# Minibinder substitutions against a Lachnospiraceae adenosylcobinamide kinase

The starting design was a helical minibinder of 88 residues. It sat with its first and fourth helices, and the loop leading into its second, against adenosylcobinamide kinase/adenosylcobinamide-phosphate guanylyltransferase from Lachnospiraceae. All structures and binding effects came from computer modelling, and none was measured.

Target sequence, possibly one domain of the enzyme: MWLITGGAFQGKLNFALEKTGFSKEDIVDGEKCDIESIYQGKIINNFHTLIKRLIKDGKDPKEVTETVIKNNPDAIIIINEVGNGIVPIDALERQAREATGRCGTILAQNSKKVYRVLCGIGTCIKG

Starting binder sequence: LEELLERIIRLIERYSPDHPKVYRVIKKNIKRVEKEAKNKRLVKRLKKYHEKLREVLKEGEEYDTVDAESYMDKIMAILAELLREAQQ

This is the structural model for those sequences.
Amino acid sequence: MWLITGGAFQGKLNFALEKTGFSKEDIVDGEKCDIESIYQGKIINNFHTLIKRLIKDGKDPKEVTETVIKNNPDAIIIINEVGNGIVPIDALERQAREATGRCGTILAQNSKKVYRVLCGIGTCIKG
Amino acid sequence: LEELLERIIRLIERYSPDHPKVYRVIKKNIKRVEKEAKNKRLVKRLKKYHEKLREVLKEGEEYDTVDAESYMDKIMAILAELLREAQQ
């Protein structure tokens, strides 16, 4: 498993495609996908948005993340960093931010490689 | 200009990856950025990628997410550079 992290629109998806040689058809969009697709996808983009969807659906993001690690161990996971931006007032947004941090830690611990992407440049921080 | 750019960037980060909302934030502010920014080359590039993003999003609900993200990555890089120059 690889984890690719970084701020919003820092070039994470493009970095993943260039690094892996995968194509557009290999991408599962965490914002719009059928949730079951995450267990079979090669690149799972927008994992932070998937976490928000899981919370809205009353599902446990930690359990789903652990299931992805178990059932899709070769996946490339793309997730936004939890930044110092405006703290959300909305309870759902706060829960999603906290869950994103926890799931990101679990993913990093279980990944062979972790990259941080800033301005289109990926830095290997694990592996 | 600095405060305007900081606000735009924070809104973009908050709405990621909601490409239509991010496009609208830029649309609302782009004329003021053009008026206040000194670096005309960066503004010209910003307007170019903003228009390219508009074209991709006009494909409707089934727009090419990879192309949209590529243009958004370029837009974010330009906004960050404009902000860095405004801080000098």

The interface centred on target F9, an aromatic loop residue surrounded by binder I12, S16, H19, M72, D73 and M76. Beside it, binder E13 rested on target A8 and binder D73 on target G11. In the binder's loop, S16 hydrogen-bonded to target N80, while P17 lay against target E31 and N46. Binder D64 and D67 formed salt bridges with target K24, binder V66 met target L13 and K24, and binder E69 hydrogen-bonded to target N45.

Every substitution was made in the binder, on the running best, which at first was the starting design.

## Design 1: S16K/M72E

S16K/M72E was expected to be a far weaker binder than the starting design and was dropped. Both original residues had touched target F9, with S16 also bonding to target N80, but the variant could not be placed confidently on the target. Two long, charged side chains probably suited the aromatic ring poorly, though their effects were not separated.

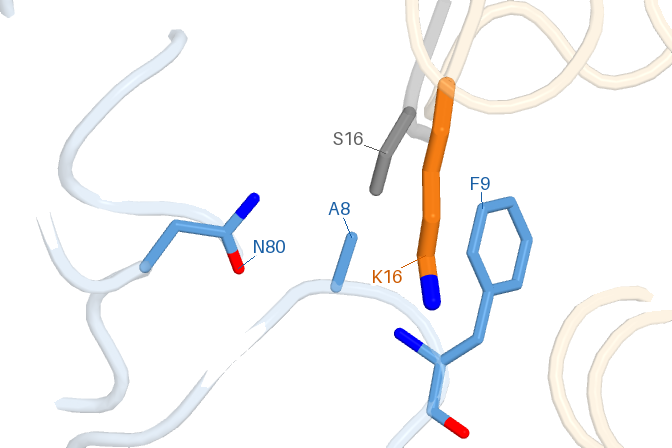
S16K is shown near target A8, F9 and N80, with the old side chain gray, the new one orange and target residues blue. Throughout, dashed lines are the polar contacts of just the one model drawn; the text goes by what most predictions agree on, which may be fewer bonds.

## Design 2: I12L

I12L gave a much weaker predicted binder, so the starting design stayed. I12 in helix 1 had leaned on target F9, and with leucine no reliable binding arrangement emerged. As the two side chains share size and hydrophobicity, the shape given by isoleucine's branching may have mattered.

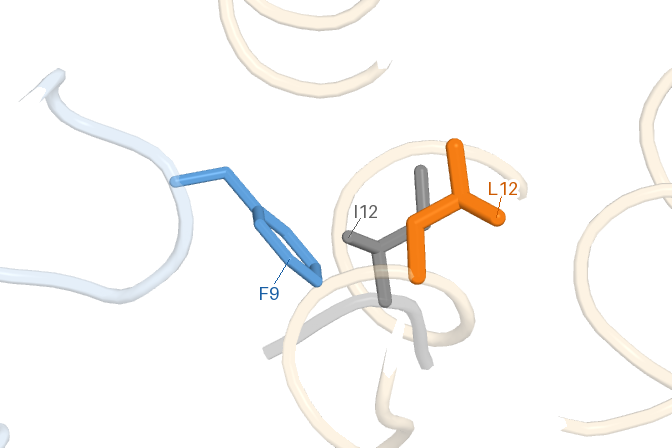
I12L is shown beside target F9.

## Design 3: E69Q/D73E

With E69Q/D73E, expected binding fell sharply, and neither substitution was kept. In helix 4, E69 had bonded to target N45 and D73 had fitted against target F9 and G11. The variant's placement was uncertain. A longer acid at position 73 could have crowded the target loop, or losing the charge at 69 could have been responsible.

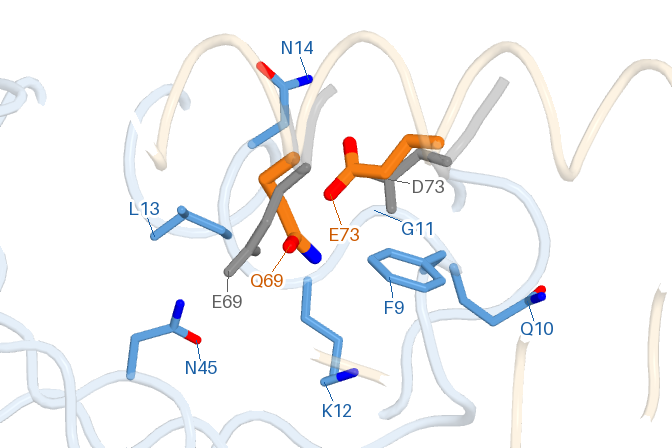
E69Q/D73E is shown with target F9 through N14, and N45.

## Design 4: E13R

E13R was predicted to bind far more weakly and was discarded. The helix 1 glutamate had rested on target A8, whereas the arginine variant yielded no dependable complex. Charge reversal or extra bulk may have been at fault, but a contact with alanine does not itself explain so large a loss.

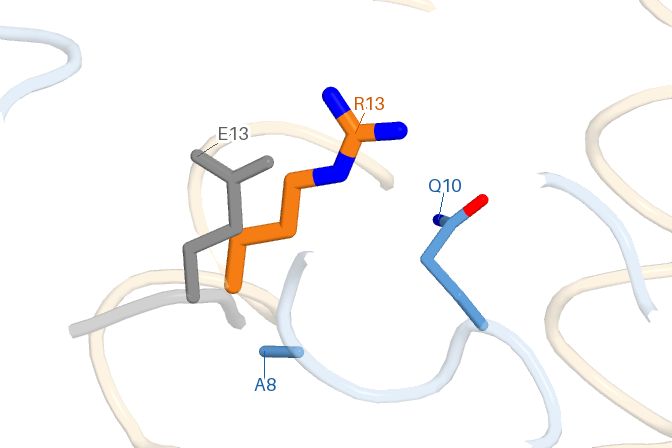
E13R is shown near target A8 and Q10.

## Design 5: V22P

A much weaker binder was expected from V22P, which was set aside. V22 had only grazed target F9, yet the variant had no convincing position on the target. Proline lacks the backbone hydrogen used in helical bonding, so it may have distorted helix 2 and the neighbouring loop.

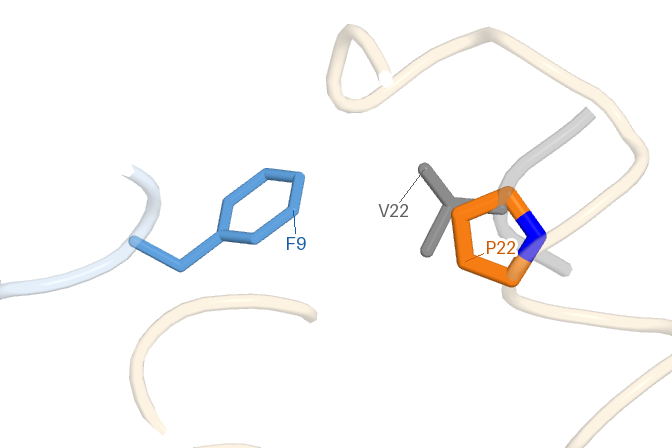
V22P is shown next to target F9.

## Design 6: L1G

L1G was expected to be a stronger binder and became the running best. Neither residue at the binder's N-terminus held a lasting contact with the target. Elsewhere, binder V22 settled against target F9, and binder E69 lost its hydrogen bond to target N45. The benefit was presumably indirect, and the contacts do not show how it arose.

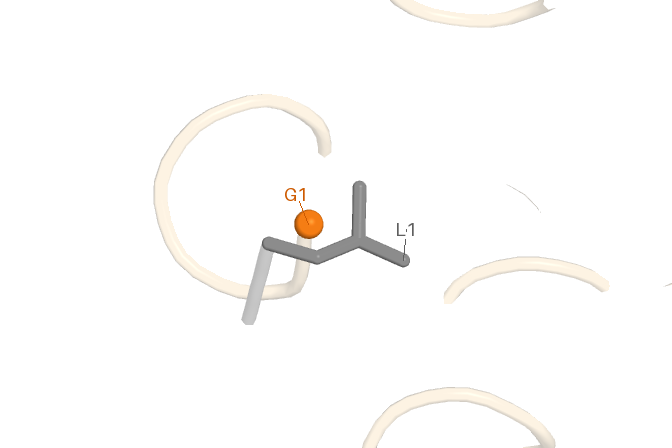
L1G is shown with no target residue close enough to draw.

## Design 7: T65K

Adding T65K to the L1G design made predicted binding far weaker, and the running best stood. T65 in helix 4 had brushed target D29 and K32, while the lysine variant could not be positioned reliably. A lysine here would face both an acid and a base, so either attraction or repulsion was possible, and the cause of the loss remained unclear.

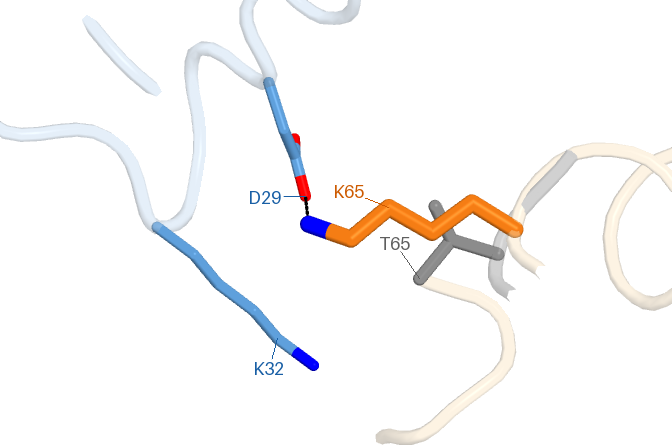
T65K is shown with target D29 and K32.

## Design 8: I12E/T65Q

I12E/T65Q was expected to be a far weaker binder and went no further. I12 had pressed on target F9 and T65 had lightly touched target D29 and K32, but no trustworthy arrangement was found after the change. Putting a charge beside the aromatic ring was plausibly costly, although T65Q may also have contributed.

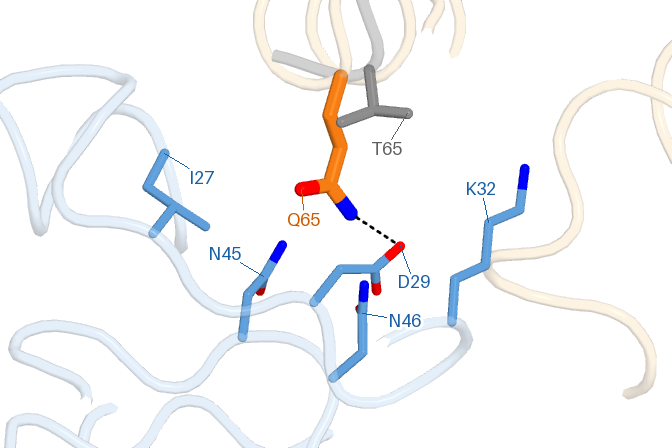
T65Q is shown among target I27, D29, K32, N45 and N46.

## Design 9: R14Y

R14Y produced a stronger predicted binder and joined L1G in the running best. The helix 1 arginine had made no persistent target contact, and the tyrosine just reached target P88 and E93. Such faint contacts explain little, and removing the arginine may have mattered as much as adding the ring.

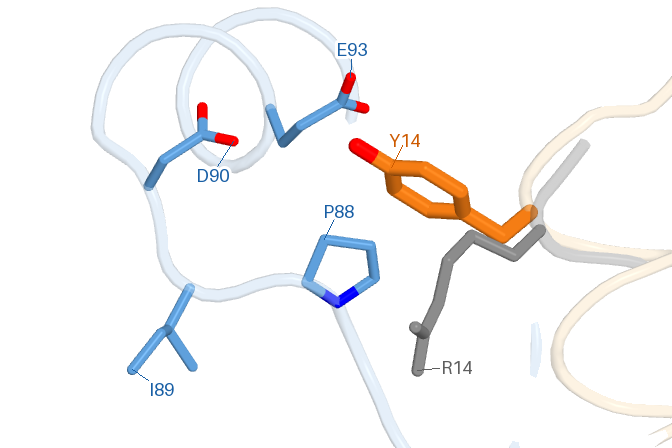
R14Y is shown near target P88, I89, D90 and E93.

## Design 10: P20F/T65K

P20F/T65K was expected to bind more strongly, and both substitutions were carried forward. Position 20 in helix 2 had no regular target contact before or after. Where T65 had skimmed target K32, K65 formed a salt bridge with target D29. Binder D18 also came close to target E31, a potentially repulsive pairing of acids.

The salt bridge may have helped, but T65K had sharply weakened predicted binding in design 7, without F20 or Y14. Its effect apparently depended on the surrounding sequence, and neither new substitution can take sole credit.

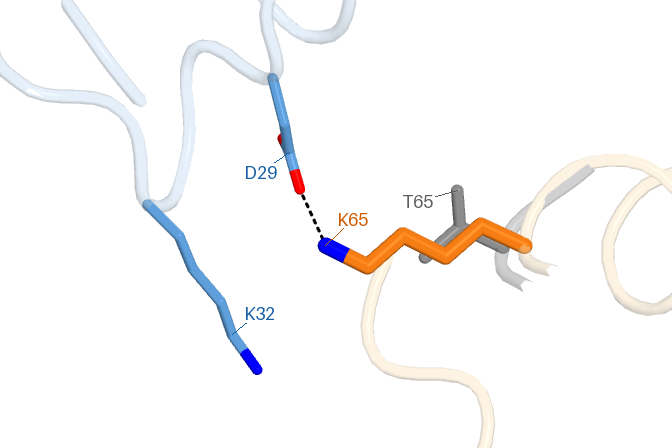
T65K is shown beside target D29 and K32.

## Design 11: Y14M

Y14M left expected binding about the same, so tyrosine stayed. In the running best, Y14 had no consistent target contact, and methionine made none either. An aromatic ring therefore seemed unnecessary at this position.

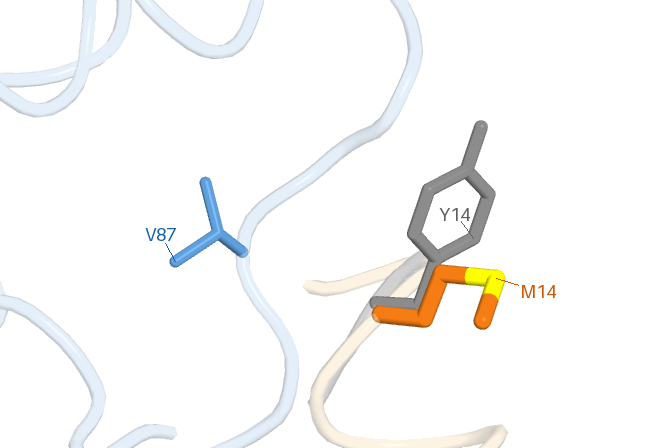
Y14M is shown near target V87.

## Design 12: M76A

M76A was expected to be a weaker binder and was not adopted. The helix 4 methionine had lain against target F9, which alanine hardly reached. Shortening the side chain probably removed useful hydrophobic cover from the ring.

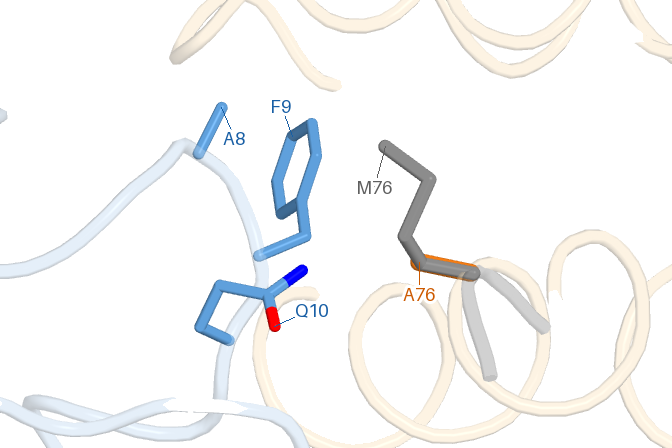
M76A is shown with target A8, F9 and Q10.

## Design 13: R7V

Predicted binding was essentially unchanged by R7V, and the running best was retained. Neither side chain at this helix 1 position engaged the target steadily. A salt bridge appeared between binder E61 and target K32 but brought no evident net gain.

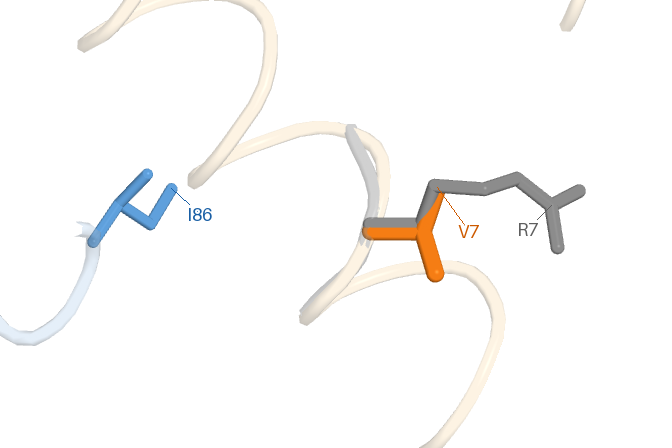
R7V is shown near target I86.

## Design 14: P17H/E69L

P17H/E69L made a far weaker predicted binder and was rejected. The loop proline had nestled against target E31, N46 and T49, whereas histidine kept only a glancing contact with E31. Binder E69 by now lay against target F9 and L13, and leucine did the same.

Elsewhere, binder K65 approached the similarly charged target K32, binder D67 bridged to target K24, and binder D18 moved away from target E31. Losing proline's compact fit and rigidity is a plausible cause, though neither substitution was tested alone.

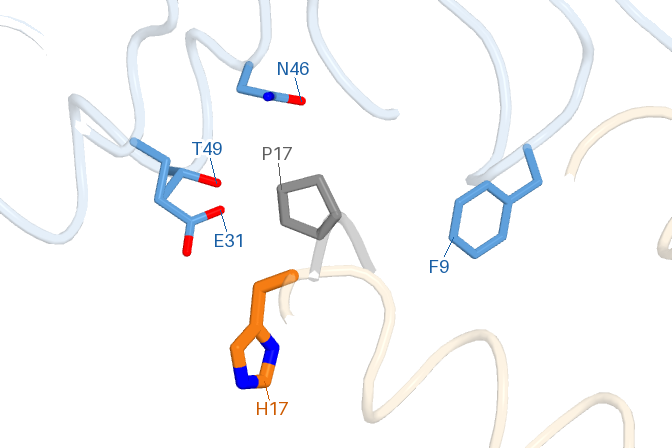
P17H is shown among target F9, E31, N46 and T49.

## Design 15: Y14F

Y14F was expected to bind about as well as the running best and did not replace it. Phenylalanine brushed target E93, where tyrosine had held no lasting contact. Together with Y14M, this suggested that the tyrosine hydroxyl contributed little.

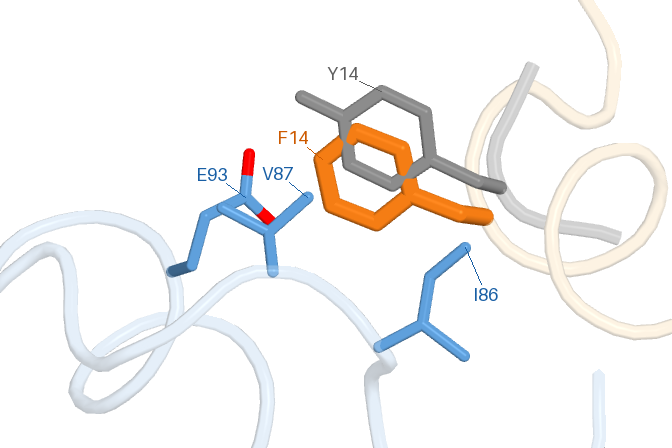
Y14F is shown near target I86, V87 and E93.

## Design 16: R7E/V22A

R7E/V22A made little difference to predicted binding and was not kept. Position 7 still had no steady partner, alanine gave up V22's contact with target F9, and binder E13 came to rest on target A8. The valine contact seemed dispensable, unless other changes compensated. This fitted the idea that V22P had suffered from proline's effect on the backbone.

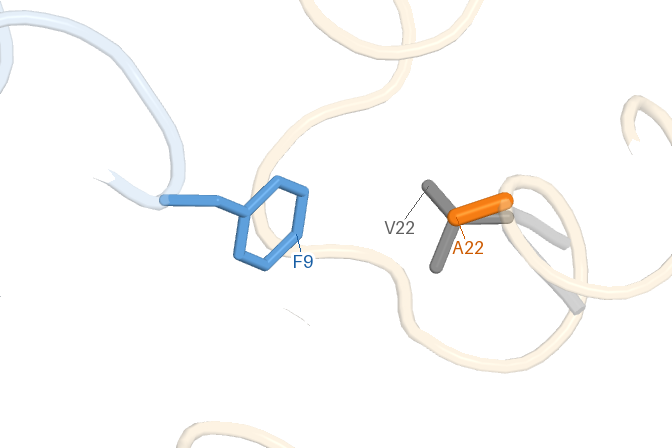
V22A is shown beside target F9.

## Design 17: V66A/M76K

A far weaker binder was predicted for V66A/M76K, leaving the running best in place. In helix 4, V66 had sat against target L17 and K24, and M76 against target F9. The variant gave no credible complex. Shrinking one hydrophobic side chain while charging the other may have undermined both contact patches, but their shares were not resolved.

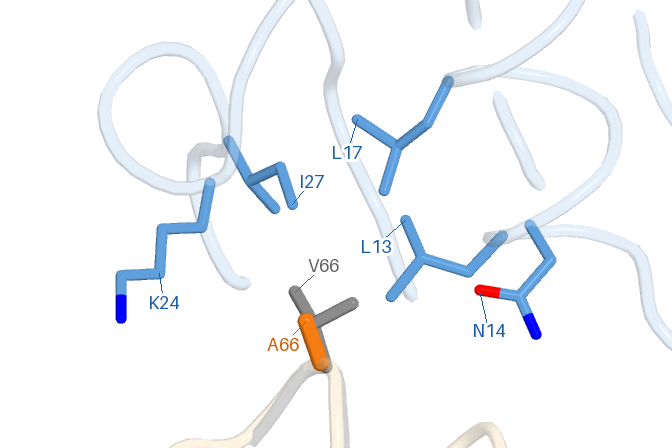
V66A is shown near target L13, N14, L17, K24 and I27, with the variant laid onto the earlier design's pose.

## The final design

The best design overall was design 10, which carried L1G/R14Y/P20F/T65K. It was expected to be a far stronger binder than the starting design, and its interface was modelled with confidence.

Final binder sequence: GEELLERIIRLIEYYSPDHFKVYRVIKKNIKRVEKEAKNKRLVKRLKKYHEKLREVLKEGEEYDKVDAESYMDKIMAILAELLREAQQ

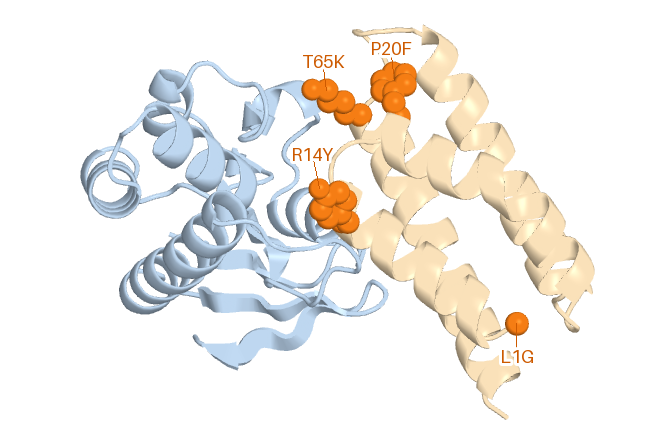
The whole final complex is shown with the target pale blue, the binder pale orange and the side chains that differ from the start as orange spheres.

## What this target wants from a binder

The predictions favored a close-fitting enclosure for target F9, formed in the final design by binder I12, S16, H19, V22, E69, M72, D73 and M76. Single substitutions supported isoleucine specifically at 12, a long hydrophobic side chain at 76, and glutamate over arginine at neighbouring 13.

Paired substitutions gave less direct support for keeping the other main contacts. These were a small polar binder S16 bonding to target N80, a compact binder P17 against target E31, N46 and T49, hydrophobic binder V66 and M72, and a short acidic binder D73 bonding to the backbone of target G11.

Around that centre, the favored design paired binder D64 with target K24 and binder K65 with target D29, while binder R10 lay on target I86. The lysine was favored only alongside F20 and Y14. Binder position 14 accepted tyrosine, phenylalanine or methionine about equally, position 7 tolerated change, and glycine was preferred to leucine at position 1 for no clear structural reason.

The predictions argued against proline at binder position 22 and against shortening M76. On the evidence of paired substitutions, they also disfavored replacing P17 or introducing charges at binder positions 12, 16, 72 and 76 around target F9.